The target was a NIPSNAP domain-containing protein from a Thorarchaeota archaeon.

Target sequence: MALIMMYKTQIKPDKLEEMDELRGAFMDIYEKHDVDVIGHWRESKTPHISYYMARYDDEDDYTKTVLKLHEDHQYRELTARLNEIRTDFEATRLTPV

Starting nanobody, numbered sequentially along the chain: QVQLQESGGGLVQAGGSLRLSCAASGNIYRIYWNGWYRQAPGKERELVASIFGSGNINYADSVKGRFTISRDNAKNTVYLQMNSLKPEDTAVYYCAALITLGGSGSFRSGEPYLYWGQGTQVTVSS

All structures and changes in binding described here were predicted by computer, and none was measured in the lab.

The first candidate carried the replacement F52E in the binder's CDR2, where the phenylalanine lay against the target's helical residues D60, T63 and K64. Computed binding fell sharply, and the starting design remained the template. The model could not place the variant with confidence. Glutamate probably gave up a broad packing surface while bringing a negative charge close to the target's D60.

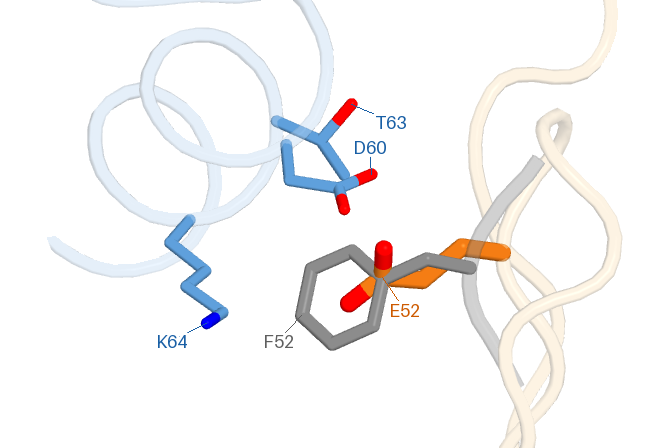
F52E beside the target's D60, T63 and K64, with the old side chain in gray, the new one in orange and target residues in blue. In every panel, a dashed line is a polar contact in that particular model; the text follows the consensus of the predictions, so the two can differ.

The next candidate combined Y32K with F52A. In CDR1, Y32 rested on the target's Y62 and hydrogen-bonded to its R93, while F52 covered the helical patch around T63. The pair was predicted to bind far worse and was dropped. No reliable pose emerged. Lysine may have been repelled by R93, and alanine would have left the patch uncovered, but the two effects could not be separated.

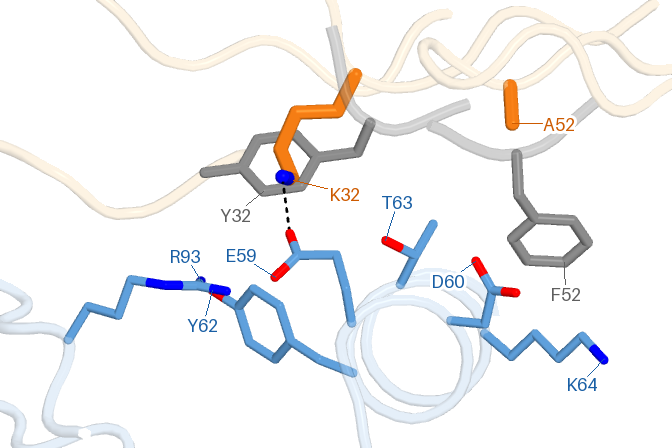
Y32K and F52A with the target's E59, D60, Y62, T63, K64 and R93.

W33Y and F52Y were then tried together. The binder's W33, in CDR1, touched the target's T63 and L67, next to the surface under F52. Computed binding hardly moved, so the template stayed as it was. Each tyrosine reached the same target residues as its predecessor, suggesting that this helix face could accept different flat aromatic rings.

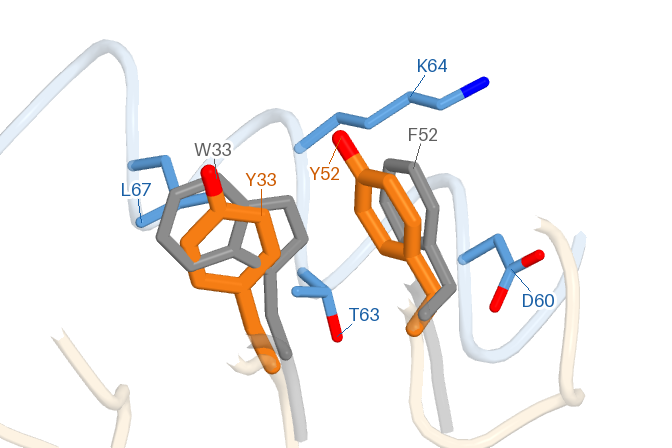
F52Y and W33Y with the target's D60, T63, K64 and L67.

In CDR3, L98D replaced a leucine that sat against the target's V66 and L67. By the model, this candidate was much less likely to bind, and the leucine was retained. Its position on the target became uncertain. Pressing aspartate against two hydrocarbon side chains would strip water from its charge with nothing in return, a likely reason for the loss.

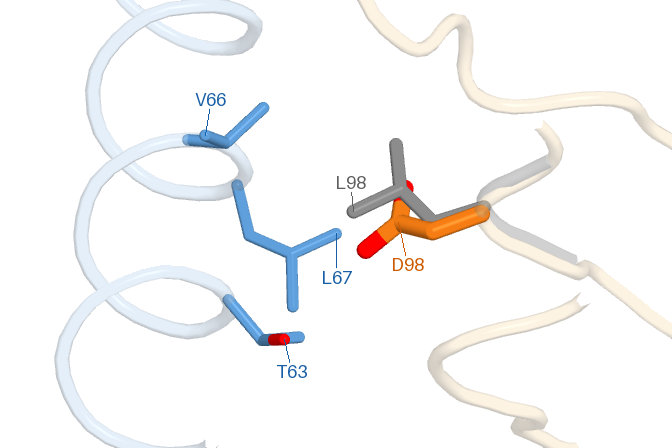
L98D, with the variant laid onto the earlier design's pose, near the target's T63, V66 and L67.

Another CDR3 replacement, P112D, removed a proline whose backbone hydrogen-bonded to the target's H70. Computed binding went down, and the candidate was set aside. The aspartate only grazed H70, which the binder's L114 now touched. Farther away, the binder's Y32 lost its packing on Y62 and leaned on R93, while its R30 moved away from that arginine. Proline restricts the backbone, so its removal may have loosened the loop and shifted the fit.

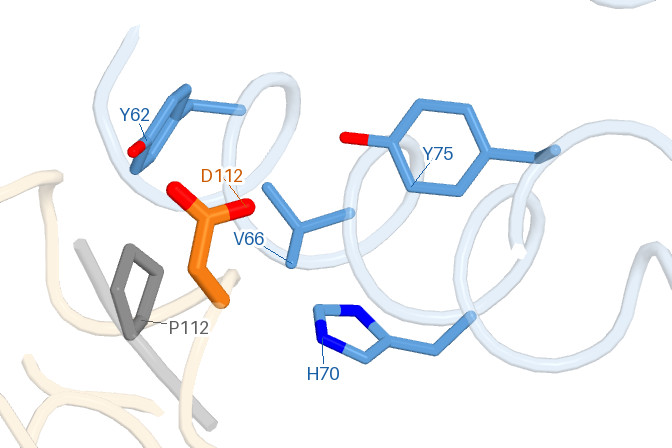
P112D with the target's Y62, V66, H70 and Y75.

R30Y changed a CDR1 arginine that stood near the target's R93, one positive charge beside another. This candidate was predicted to bind better and became the template. Y30 packed against the target's E59 and hydrogen-bonded to it. The binder's Y32 also gained contact with E59, and its R108 formed packing and a salt bridge with the target's E90. The gain plausibly came from exchanging a repulsion for a neutral ring able to both pack and donate a hydrogen bond.

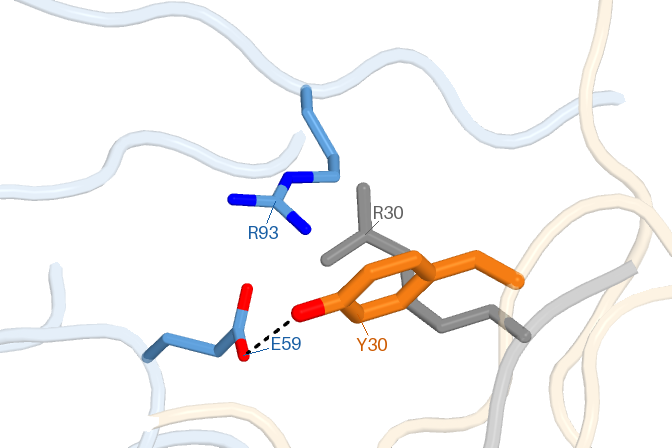
R30Y with the target's E59 and R93.

On this template, F52T was paired with P112L. F52 still covered the target's D60, T63 and K64, and P112 now nestled against its Y62 and V66. Computed binding dropped steeply, and neither replacement was kept. The model settled on no dependable arrangement of the complex. Threonine may have been too small to stand in for the ring, and leucine may have relaxed the loop, but either could have dominated.

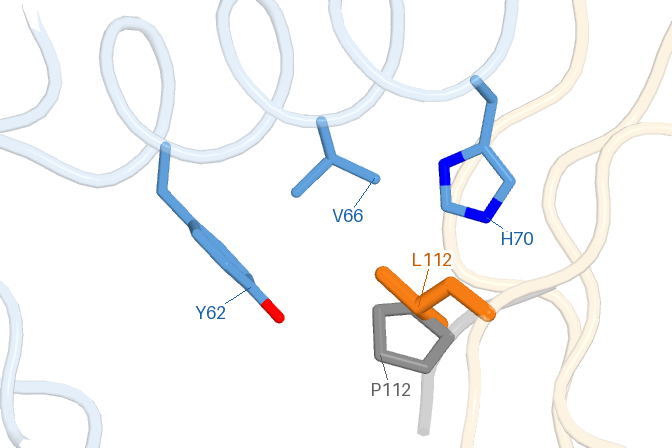
P112L with the target's Y62, V66 and H70.

N56S shortened a CDR2 side chain that hydrogen-bonded to the target's D60. The candidate was about as likely to bind as the template, by the model, and N56 stayed. Serine made a hydrogen bond to the same aspartate, so a small polar donor of either kind seemed sufficient.

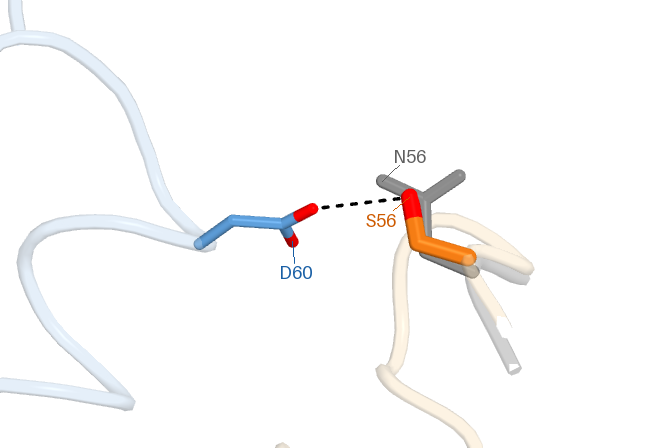
N56S with the target's D60.

Two CDR3 replacements followed, G103Y and E111Y. G103 had no consistent contact with the target, whereas E111 formed a salt bridge with the target's loop residue R86 and touched F89 on a strand. Computed binding went up, and both tyrosines entered the template. Y111 packed against the target's Y7 and F89 and hydrogen-bonded to its Y75, while Y103 found no steady partner. Aromatic packing may have been worth more here than the salt bridge, although neither replacement was tested alone and an indirect effect of Y103 remained possible.

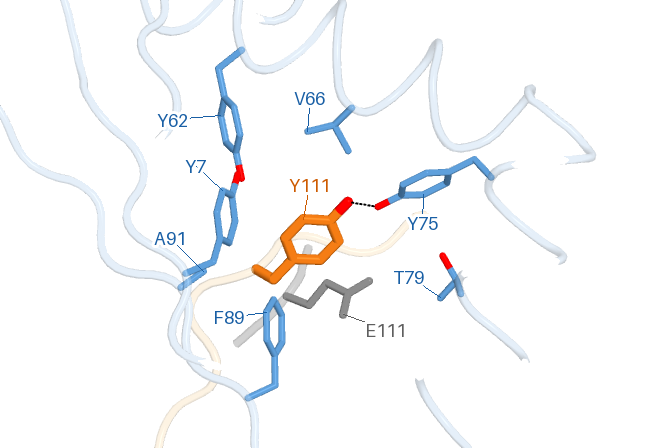
E111Y with the target's Y7, Y62, V66, Y75, T79, F89 and A91.

The next candidate joined Y32W to G110S. Y32 lay on the target's E59 and Y62 and hydrogen-bonded to R93, while G110 in CDR3 just brushed the target's A91. The model predicted worse binding, leaving the template unchanged. Tryptophan packed on E59, Y62 and R93 but made no hydrogen bond to the arginine, and serine still only skimmed A91. Losing the tyrosine hydroxyl or the glycine's backbone freedom could each have been responsible.

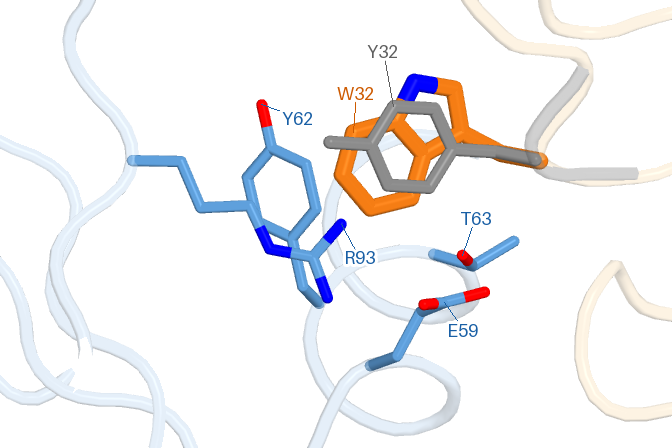
Y32W with the target's E59, Y62, T63 and R93.

Y113S removed a CDR3 ring that had no lasting contact with the target. Predicted binding declined, so the tyrosine was kept. Serine made a glancing contact with the target's H70, and the binder's Y111 gained packing on V66. These contacts did not explain the decline. Y113 may have supported the shape of its own loop.

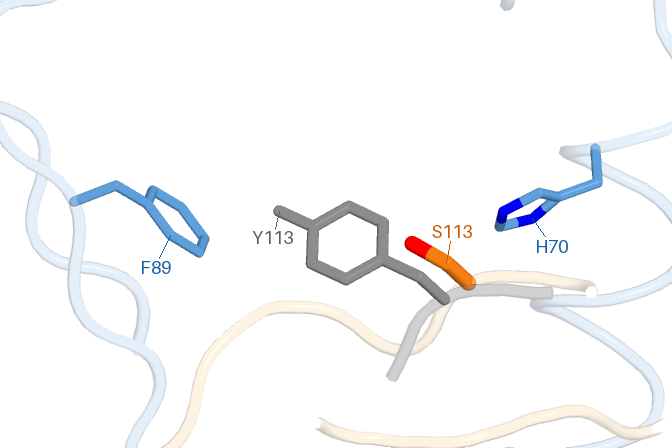
Y113S with the target's H70 and F89.

L98F and F107S came next, both in CDR3. In this template, L98 touched the target's T63, V66 and L67, and F107 only lightly met its D88. The candidate was far less likely to bind, by the model, and was discarded. F98 kept the leucine's partners and added H70, while S107 had no stable contact. Elsewhere, the binder's Y32 reached T63, its Y103 hydrogen-bonded to the backbone of F89, and its R108 formed a salt bridge with D88. The added contacts did not account for the result. A bulky ring at 98 may have distorted the fit, or the loop may have depended on the ring at 107.

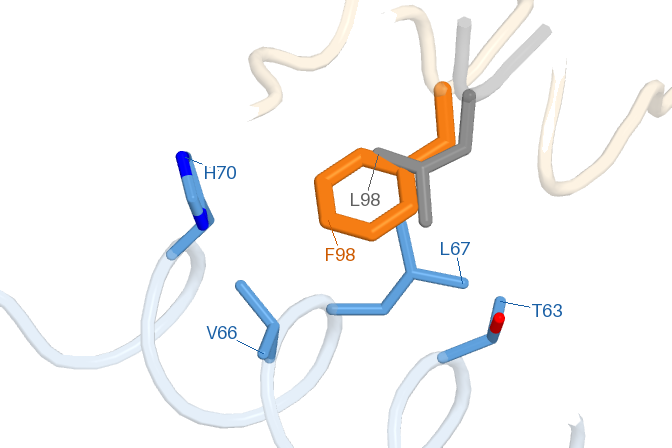
L98F with the target's T63, V66, L67 and H70.

R108G took the side chain off a CDR3 arginine that by now made only marginal contact with the target's F89 and E90. Computed binding rose, and this candidate became the template. G108 formed a backbone-to-backbone hydrogen bond with F89, and the neighbouring F107 settled against the target's R86, T87 and D88. Glycine, small and able to adopt unusual backbone angles, probably let the loop lie closer along the strand.

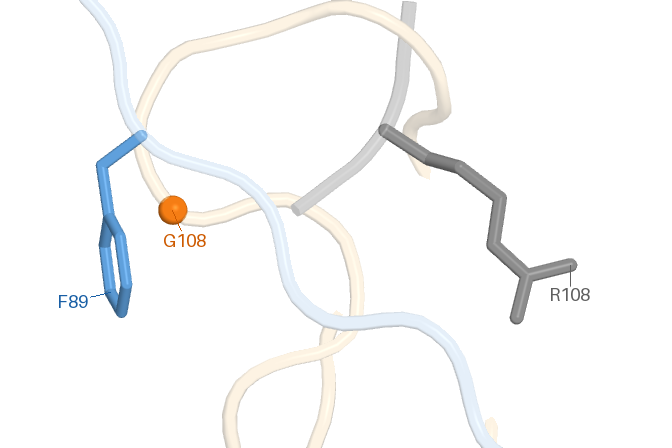
R108G, with the old binder laid onto the new pose, beside the target's F89.

L98I was then combined with P112M. L98 packed on the target's T63 and V66, and P112 on its Y62. Binding was predicted to be much worse, and the template was retained. Isoleucine touched V66 and L67, and methionine touched Y62 and V66. Meanwhile, the binder's Y30 lost both its hydrogen bond and its packing with E59, and its Y32 came off Y62. Although both new residues were hydrophobic, one or both of their shapes apparently displaced CDR1.

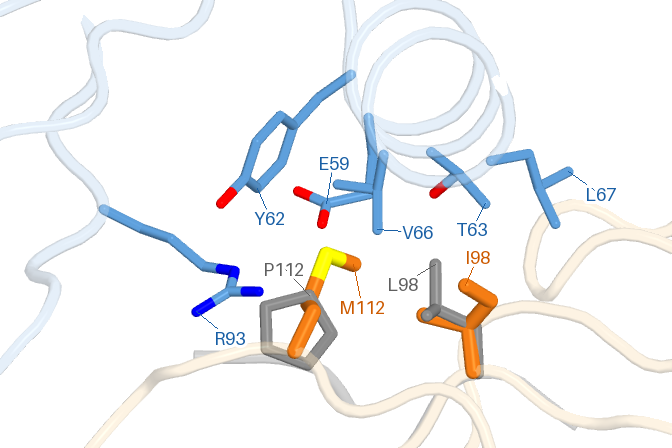
P112M and L98I with the target's E59, Y62, T63, V66, L67 and R93.

G110E placed a charged side chain where glycine had lightly touched the target's M5 and A91. Computed binding went down, and the glycine stayed. E110 made a backbone-to-backbone hydrogen bond with A91 and another hydrogen bond to the backbone of R93, but the binder's S109 lost its own backbone bond to A91. A side chain here may have disturbed the loop's pairing with the strand, which would also fit the earlier candidate containing G110S.

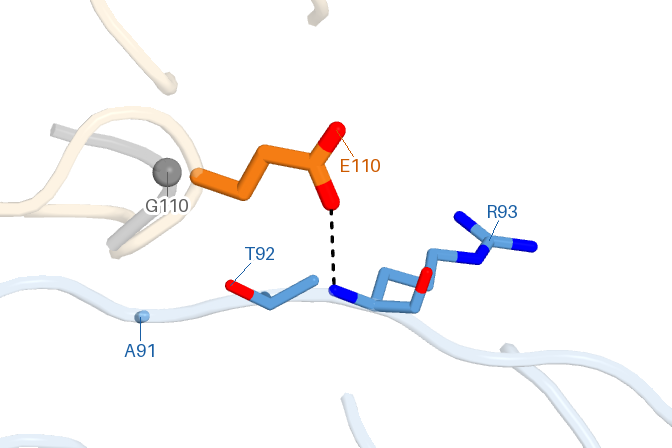
G110E with the target's A91, T92 and R93.

F52L put an aliphatic side chain in place of the CDR2 ring lying on the target's D60, T63 and K64. The model made this candidate far less likely to bind, and it was not adopted. Leucine still touched D60 and T63 but no longer reached K64. Hydrophobicity alone seemed insufficient, since among the candidates changing this position only the one with tyrosine had held level.

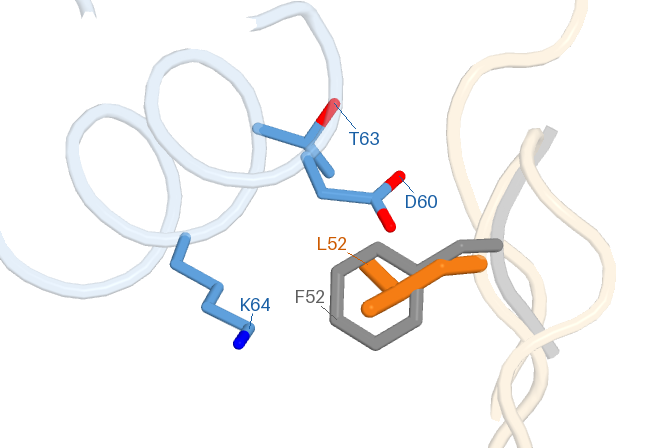
F52L with the target's D60, T63 and K64.

The best design overall was the template carrying R30Y, G103Y, R108G and E111Y. It was predicted to bind far better than the starting nanobody, with a confidently modelled interface.

Its sequence was: QVQLQESGGGLVQAGGSLRLSCAASGNIYYIYWNGWYRQAPGKERELVASIFGSGNINYADSVKGRFTISRDNAKNTVYLQMNSLKPEDTAVYYCAALITLGYSGSFGSGYPYLYWGQGTQVTVSS

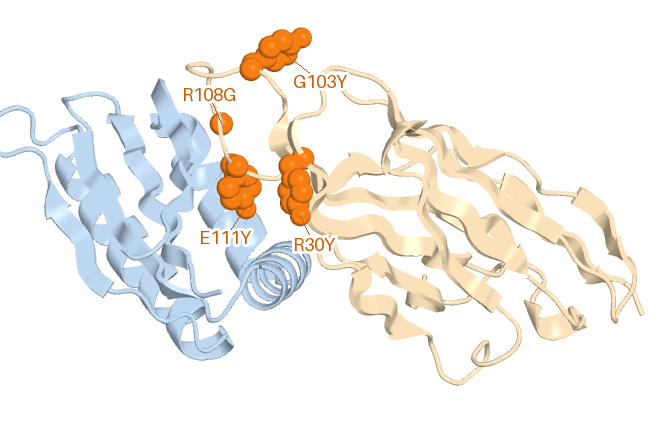
The whole final complex, with the target in pale blue, the binder in pale orange and the side chains that differ from the start as orange spheres.

Against the target's helix from E59 to L67, the predictions favored aromatic rings supported by polar contacts. Binder position 52 needed a broad ring over D60, T63 and K64, with tryptophan at 33 covering T63 and L67, and tyrosines at both were tolerated. Tyrosines at 30 and 32 supplied packing on E59 and Y62 and hydrogen bonds to E59 and R93. Small donors at 54 and 56 served D60. Leucine at 98 and proline at 112 suited the surface around Y62 and V66, since every candidate changing either was predicted to bind worse, though several carried a second replacement.

Along the target's strands, the predictions favored a close-lying CDR3, with glycines at 108 and 110 and backbone hydrogen bonds from G108 and S109 to the target's F89 and A91. Rings flanked this stretch, with F107 over the target's R86 to F89 and Y111 against its Y7 and F89, while L114 rested on H70. The model disfavored arginine at 30 near R93, acidic residues at 52, 98, 110 or 112, a nonaromatic side chain at 52, and trimming Y113 to serine. Extra contacts did not by themselves raise computed binding, which appeared to depend on keeping both the helix and the strands well fitted at once.